Designing a nanobody against an Actinoallomurus EFTu-like domain

The target is the translation elongation factor EFTu-like domain-containing protein from Actinoallomurus, possibly just one domain of it.

Target sequence: MSTHDFHFVVERVFGIAGRGTVAVGTLVSGQVTSGDTVCLHTDAGIVRVDDVWVELTGAGTDRLALLFRGLTKEDLLPGTIVRSCRD

Starting nanobody (the binder), numbered sequentially along its chain: QVQLQESGGGLVQAGGSLRLSCTVSGRIFGGDLMGWFRQAAGKGREFVAAMFWDGAIAYHTDSVKGRFTISKDSAKNTMYLQMNSLKPEDTAVYYCAHDPRGDSMDVDDPYINWGQGTQVTVSS

Structure prediction before any mutation:
């Protein structure tokens, strides 16, 4: 299991019916790999999410798209912080 | 309300390439979401790829990743799907889709604007 000082800020979100929710945002620091577990810092609390899928979104390397298979658009708002989970 | 028109479909042999176009009449804003779906005979319409109009993201479904590429030409108000290494299972009617809210690529979402479709047929 990979754990890192991962810090990602959600900027845009869209849902794909039957597949999950895609969050696009900026990688502030650290790294993430497809299959990793991450923690979302939401208004309702911290949510642990397994098996996140990662795609780089074009020119430059500071933007990522994360697919969250078990979440809806309502679970991910712009501004949501996604981080490594703490022990 | 925008109108969407697909073009570029046709008959191609397996291993070949096609580029589909989706020309938009009306205004598209940078936060709008544009995408491609396809529907094979007897099946439901399925997601292929999407991008935000400002170019911030391009996301492709797993079955086409590495073979298909979504792109745009903002000056021509046109979205593209470059399809390489085509397989018979890619045979379908391809539709472009537009969500003016930048929110969803969902067949059942009433806010999605759809084109009329273009047939792609890949012979074995």
């Amino acid at each position: 299991m990979s754990t890192h000082d991962f810090h990602f800020v959600v900027e845009r979100v869209f849902g794909i019916a039957g597949r999950g929710t895609v969050a696009v945002g900026t990688l502030v620091s650290g790294q993430v790999t497809s299959g990793d577990t991450v923690c979302l810092h939401t208004d309702a609390g911290i949510v642990r999410v397994d098996d996140v899928w990662v795609e780089l979104t074009g020119a430059g390397t500071d933007r990522l798209a994360l697919l969250f298979r078990g979440l809806t658009k309502e679970d991910l708002l712009p501004g949501t912080i996604v981080r490594s989970c703490r022990d | 309300q925008v109108q969407l028109q697909e073009s570029g479909g046709g008959l191609v042999q397996a291993g070949g390439s096609l580029r589909l176009s989706c020309t938009v009449s009306g205004r598209i804003f940078g936060g709008d979401l544009m995408g491609w779906f396809r529907q094979a005979a007897g099946k439901g319409r399925e997601f292929v790829a999407a991008m935000f109009w400002d170019g911030a993201i391009a996301y492709h479904t797993d079955s086409v990743k590495g073979r298909f590429t979504i792109s745009k030409d903002s000056a021509k108000n046109t979205m593209y799907l470059q399809m390489n290494s085509l397989k018979p299972e890619d045979t379908a009617v391809y539709y472009c889709a537009h969500d003016p809210r930048g929110d969803s690529m969902d067949v059942d979402d009433p806010y999605i604007n759809w084109g009329q479709g273009t047939q792609v047929t890949v012979s074995s």

All structures here are computed rather than measured, as is every verdict on whether a change helps, hurts or preserves binding.

1. When G30E, D54L, M105H and D106N are introduced together into the starting design, predicted binding is weakened. Beforehand, the binder's G30 grazes target R12 and its D54 forms a salt bridge with that arginine. In CDR3, M105 makes a backbone-to-backbone hydrogen bond with target G15, and D106 rests against target A17. The variant cannot be placed reliably on the target, so its contacts are unknown, and none of the four changes can be singled out.

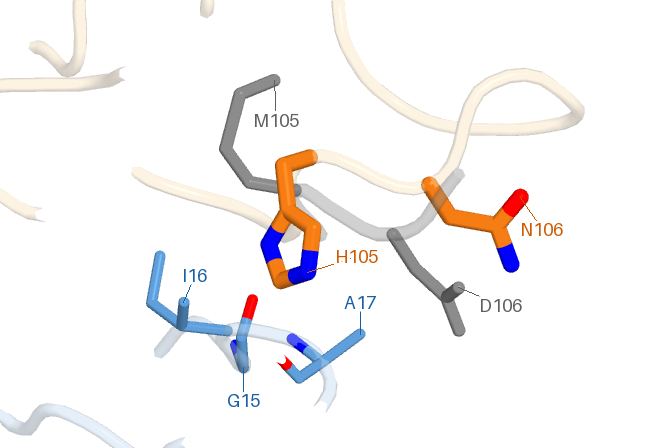
M105H and D106N near target G15, I16 and A17, with old side chains in gray, new ones in orange and target residues in blue. Dashes in these pictures mark polar contacts in a single prediction; the discussion ignores those that don't recur across predictions.

2. With L33R, Y59A, G102A and D103S, the interface is likely worse than that of the running best, still the starting design. The binder's L33 originally lies against target F14, Y59 covers target I16, V22 and E55, and G102 skims target V13 and F14. D103 hydrogen-bonds to the backbone of target G15 and pairs with the charge of target K73. No dependable binding mode emerges for the variant. Losing two hydrophobic side chains and a salt bridge could all matter.

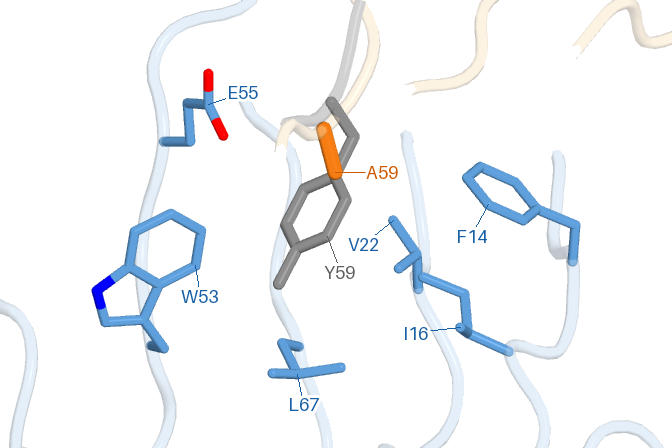
Y59A, laid onto the earlier design's pose, with target F14, I16, V22, W53, E55 and L67.

3. Predicted affinity after F52Q is reduced. The binder's F52, in CDR2, sits against target R12 and F14, and with glutamine there the pose becomes uncertain. An aromatic ring offers a broad, flat face to both an arginine and another ring, which a flexible polar side chain probably cannot replace.

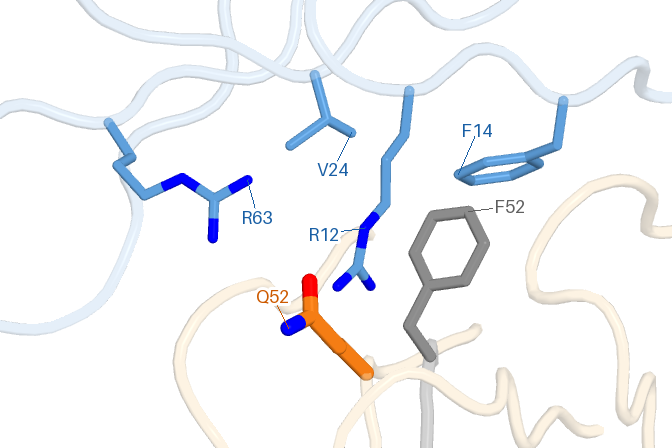
F52Q with target R12, F14, V24 and R63.

4. The interface after A56K is plausibly as stable as before. The binder's A56 has a backbone hydrogen bond to target T57, whereas lysine only brushes that residue. Next door, the binder's I57 loses contact with target A65. Neither contact appears essential, but lysine brings no gain and is not kept.

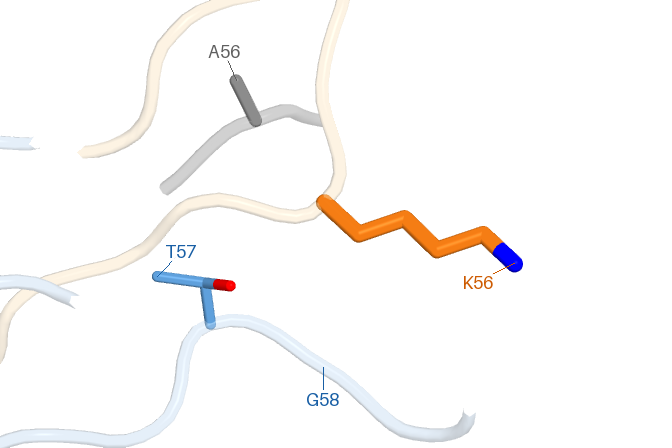
A56K near target T57 and G58, with the old binder laid onto the new pose.

5. If the binder is given G30Y, it will likely bind no differently. Glycine and tyrosine alike make only glancing contact with target R12. This CDR1 position seems to lie at the rim, where a large ring fits but finds little to hold. Glycine stays.

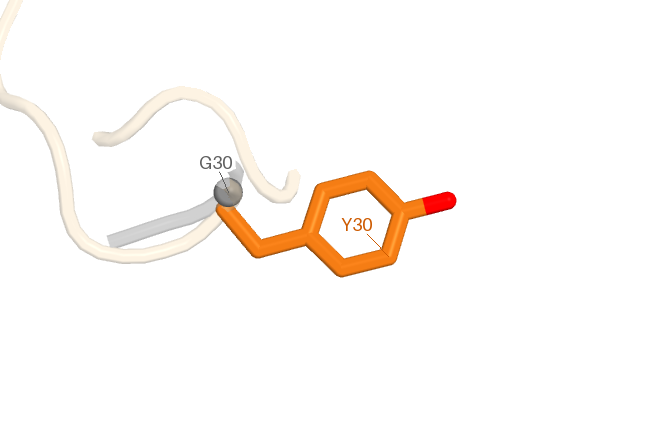
G30Y, with no target residue close enough to be drawn.

6. When L33Y is introduced into the running best, modelled binding is weakened. The binder's leucine in CDR1 nestles against target F14, while the tyrosine variant finds no convincing position on the target. One reading is that this spot suits a compact hydrophobic side chain better than a long ring with a polar tip.

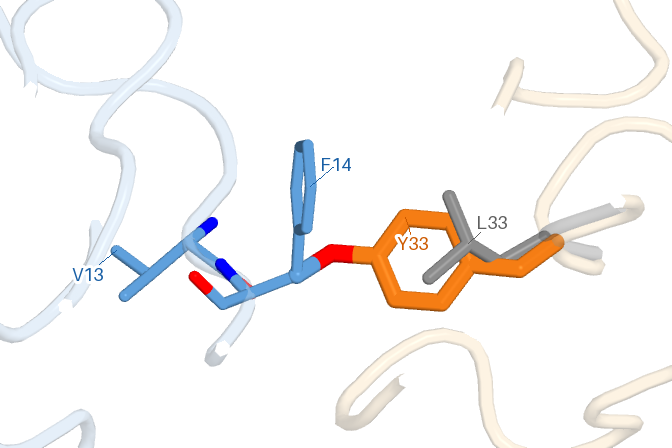
L33Y beside target V13 and F14.

7. With A50S, the interface is likely on a par with that of the running best. The binder's A50 also leans on target F14, and serine loosens this to a faint touch. The two side chains are similarly small, which may be why the swap is tolerated. Alanine is retained.

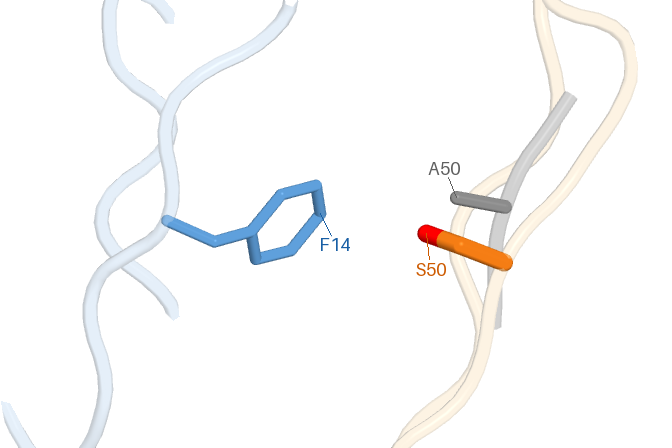
A50S next to target F14.

8. Predicted affinity after D54V is essentially unchanged. Valine gives up the binder's salt bridge with target R12 and makes no lasting contact of its own. Meanwhile the backbone of binder G31 gains a hydrogen bond to R12, and binder I57 slips off target A65. The new bond may offset the lost charge pair. The change is not adopted.

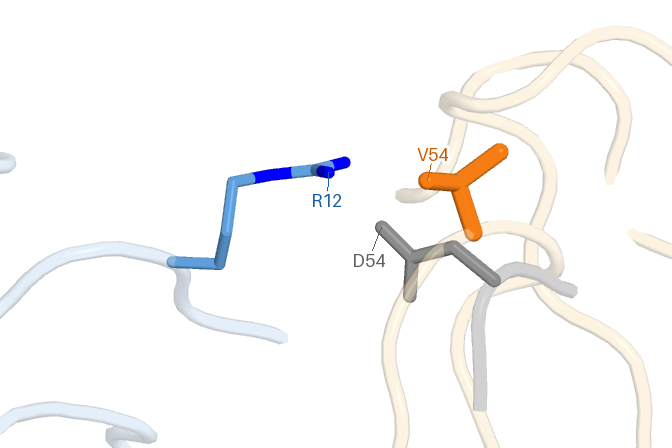
D54V with target R12.

9. The interface after A56T is plausibly no more or less stable. The binder's backbone hydrogen bond to target T57 gives way to a threonine that touches and hydrogen-bonds to target R12. This looks like an even trade of polar contacts, and the running best keeps its alanine.

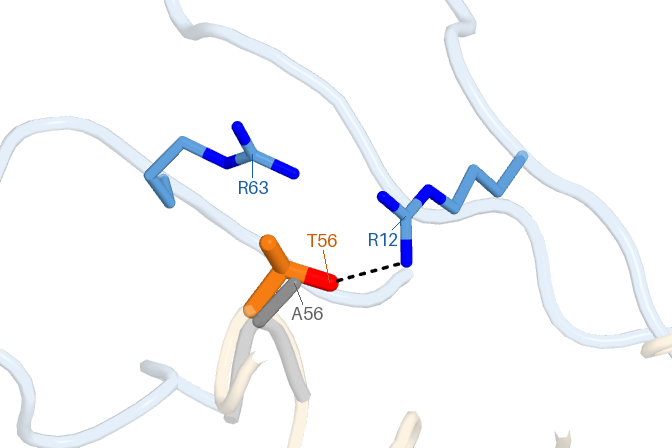
A56T with target R12 and R63.

10. Given D54S, the binder will likely hold the target about as well as before. Like valine, serine makes no persistent target contact, and the backbone of binder G31 again picks up target R12. With both a nonpolar and a polar replacement tolerated, the salt bridge appears dispensable. D54 remains, since nothing is gained.

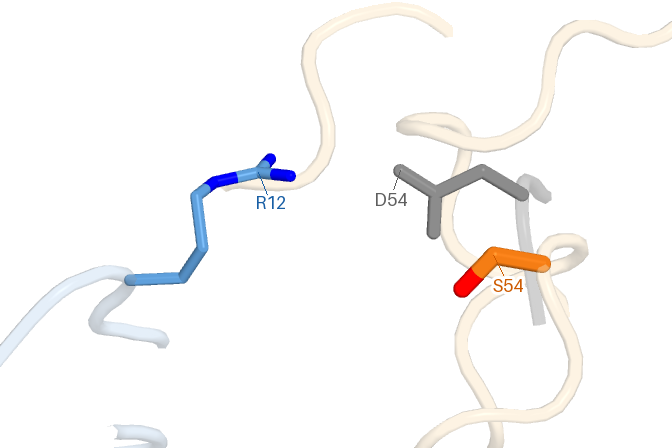
D54S with target R12.

11. When L33R is introduced on its own, predicted binding is weakened. The binder loses the leucine that lies against target F14, and no trustworthy pose is found. Arginine and tyrosine are both longer and more polar than leucine, so size, polarity or both may be at fault. This change alone could account for the result of trial 2, leaving the effects of the other three there unresolved.

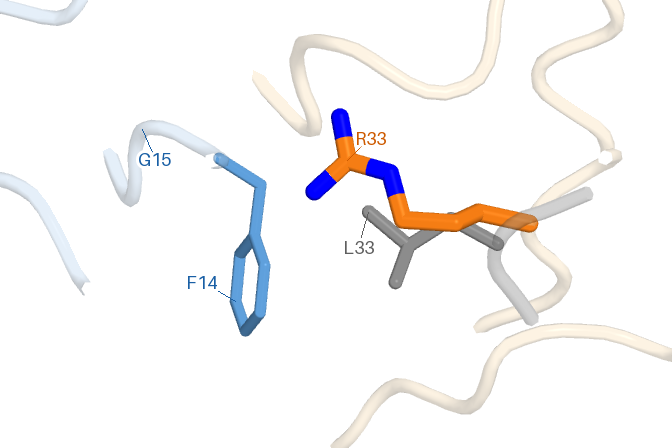
L33R near target F14 and G15.

12. With I57E, the interface is likely far better than that of the running best. The binder's isoleucine in CDR2 touches target V24, T57 and A65. Glutamate keeps the V24 contact and lies along target R63, forming a salt bridge with it. Other contacts appear too: binder F52 reaches target V24, H60 meets target E55, and S104 settles against target G15. Glutamate seems to suit a spot where a hydrophobic patch borders a positive charge, with its carbon stem serving one and its carboxylate the other. I57E is carried forward.

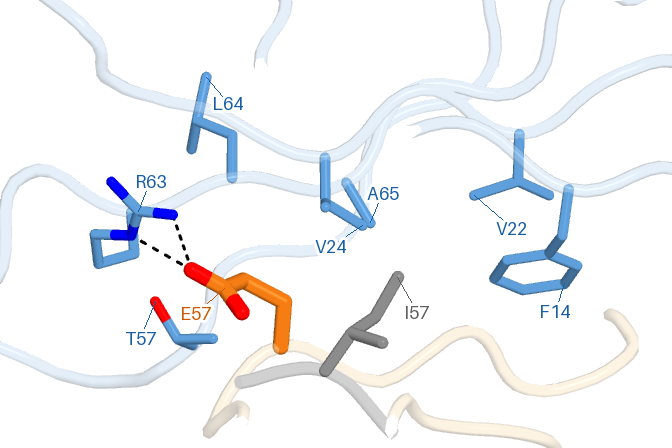
I57E among target F14, V22, V24, T57, R63, L64 and A65.

13. Predicted affinity after Y59H is improved. In the running best, the binder's Y59 sits against target I16, V22 and L67. Histidine preserves all three contacts, adds target W53 and hydrogen-bonds to target R19. Binder F47, in the framework, now touches R19 as well, and binder E57 reaches target L64. The smaller ring may let the surfaces settle closer while offering a nitrogen for hydrogen bonding. Y59H joins I57E in the running best.

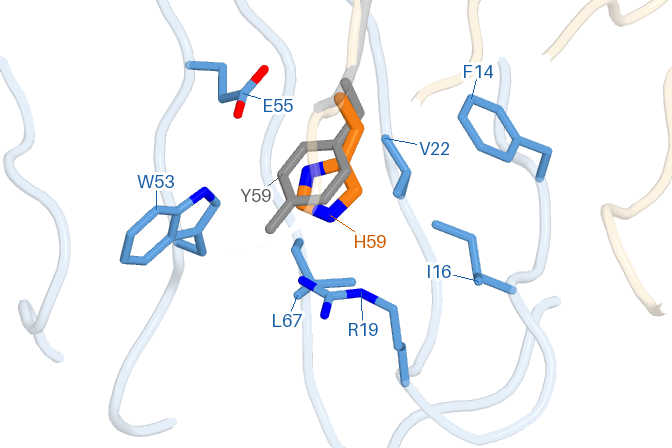
Y59H among target F14, I16, R19, V22, W53, E55 and L67.

14. The interface after Y111S is plausibly as stable as before. Neither tyrosine nor serine at this CDR3 position keeps in contact with the target, which fits the neutral result. A backbone hydrogen bond appears between binder H59 and target E55, without evident benefit. The change is not taken up here.

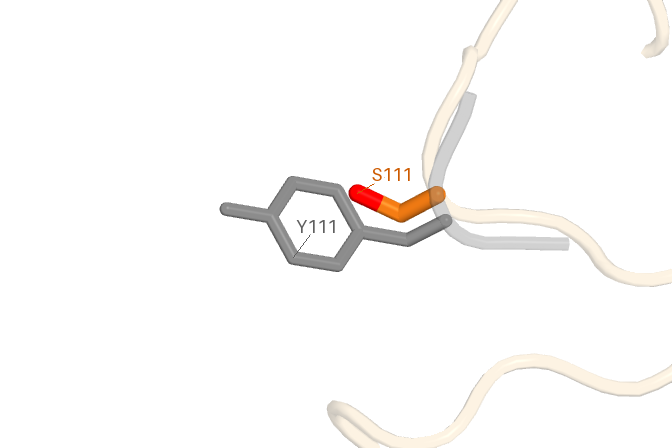
Y111S, with no target residue near enough to be drawn.

15. If the binder is given G102Y, it will likely bind far worse. Its glycine only skims target V13 and F14, and tyrosine does the same while also grazing target K73. Binder H59 even gains hydrogen bonds to target E55, so the contacts do not explain the drop. Possibly CDR3 needs glycine's small size or backbone freedom just before D103, which bonds to target G15.

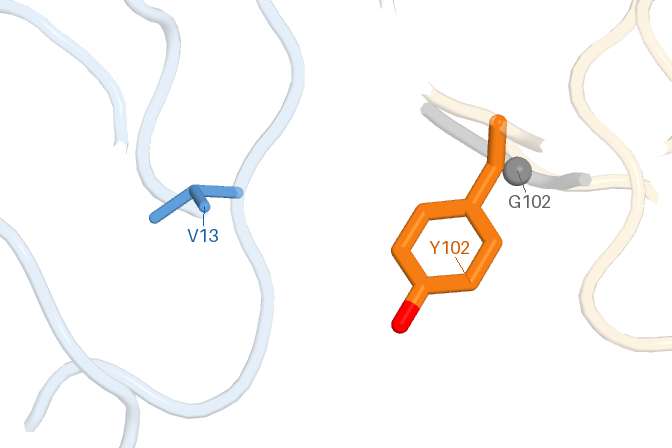
G102Y near target V13.

16. When F52Y, A56I, S104T and Y111S are introduced together into the running best, predicted binding is improved. Binder Y52 keeps phenylalanine's contacts with target R12, F14 and V24 and adds a hydrogen bond to the backbone of target V13, presumably through its hydroxyl. I56 rests against target T57 and R63, where alanine had only a light touch on T57. T104 merely brushes target G15 and K73, whereas serine sat against G15, and position 111 still has no stable contact. Binder H59 also gains a hydrogen bond to target E55. F52Y and A56I offer plausible explanations, and Y111S was neutral alone, but the gain belongs to the set. All four are kept.

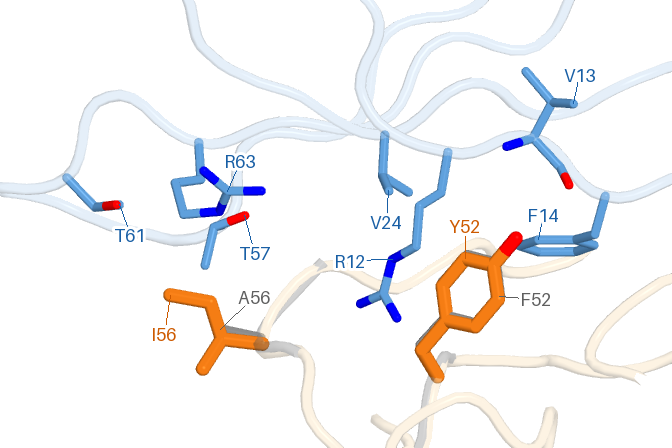
F52Y and A56I with target R12, V13, F14, V24, T57, T61 and R63.

The best design overall carries F52Y, A56I, I57E, Y59H, S104T and Y111S. Its interface is modelled with confidence, and it is predicted to bind far better than the starting nanobody.

Final sequence: QVQLQESGGGLVQAGGSLRLSCTVSGRIFGGDLMGWFRQAAGKGREFVAAMYWDGIEAHHTDSVKGRFTISKDSAKNTMYLQMNSLKPEDTAVYYCAHDPRGDTMDVDDPSINWGQGTQVTVSS

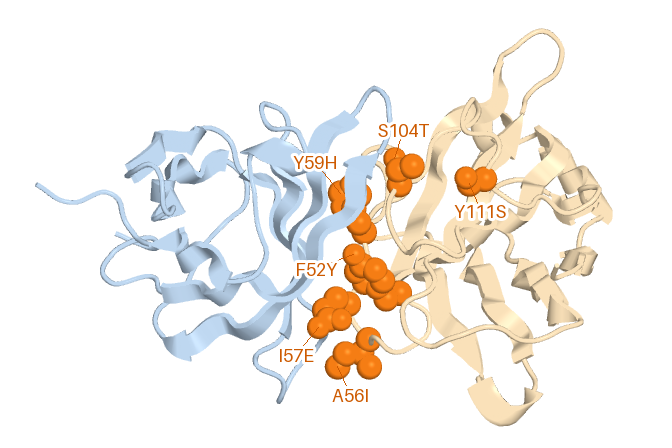
The whole final complex, with the target in pale blue, the binder in pale orange and the side chains that differ from the start as orange spheres.

For this target, the predictions favor a binder that surrounds target F14 with leucine at 33, a small residue at 50 and an aromatic ring at 52. The clearest gains come from CDR2 side chains that combine close packing with a polar bond: glutamate at 57 for target V24 and R63, and histidine at 59 for target I16, V22, L67 and R19.

In the final model, binder D103 and M105 hold the target's backbone at G15 and A17, and D103 pairs with target K73. The framework contributes too, with F47 against target I16 and R19, H60 bonding to target E55, D62 pairing with target R19 and R69, and K65 against target W53 and E55. None of these binder positions was tested individually.

Binder positions 30, 54, 56 and 111 look tolerant of the single changes tried. The predictions argue against arginine or tyrosine at 33, glutamine at 52 and especially tyrosine in place of G102, even though that glycine makes so little contact with the target.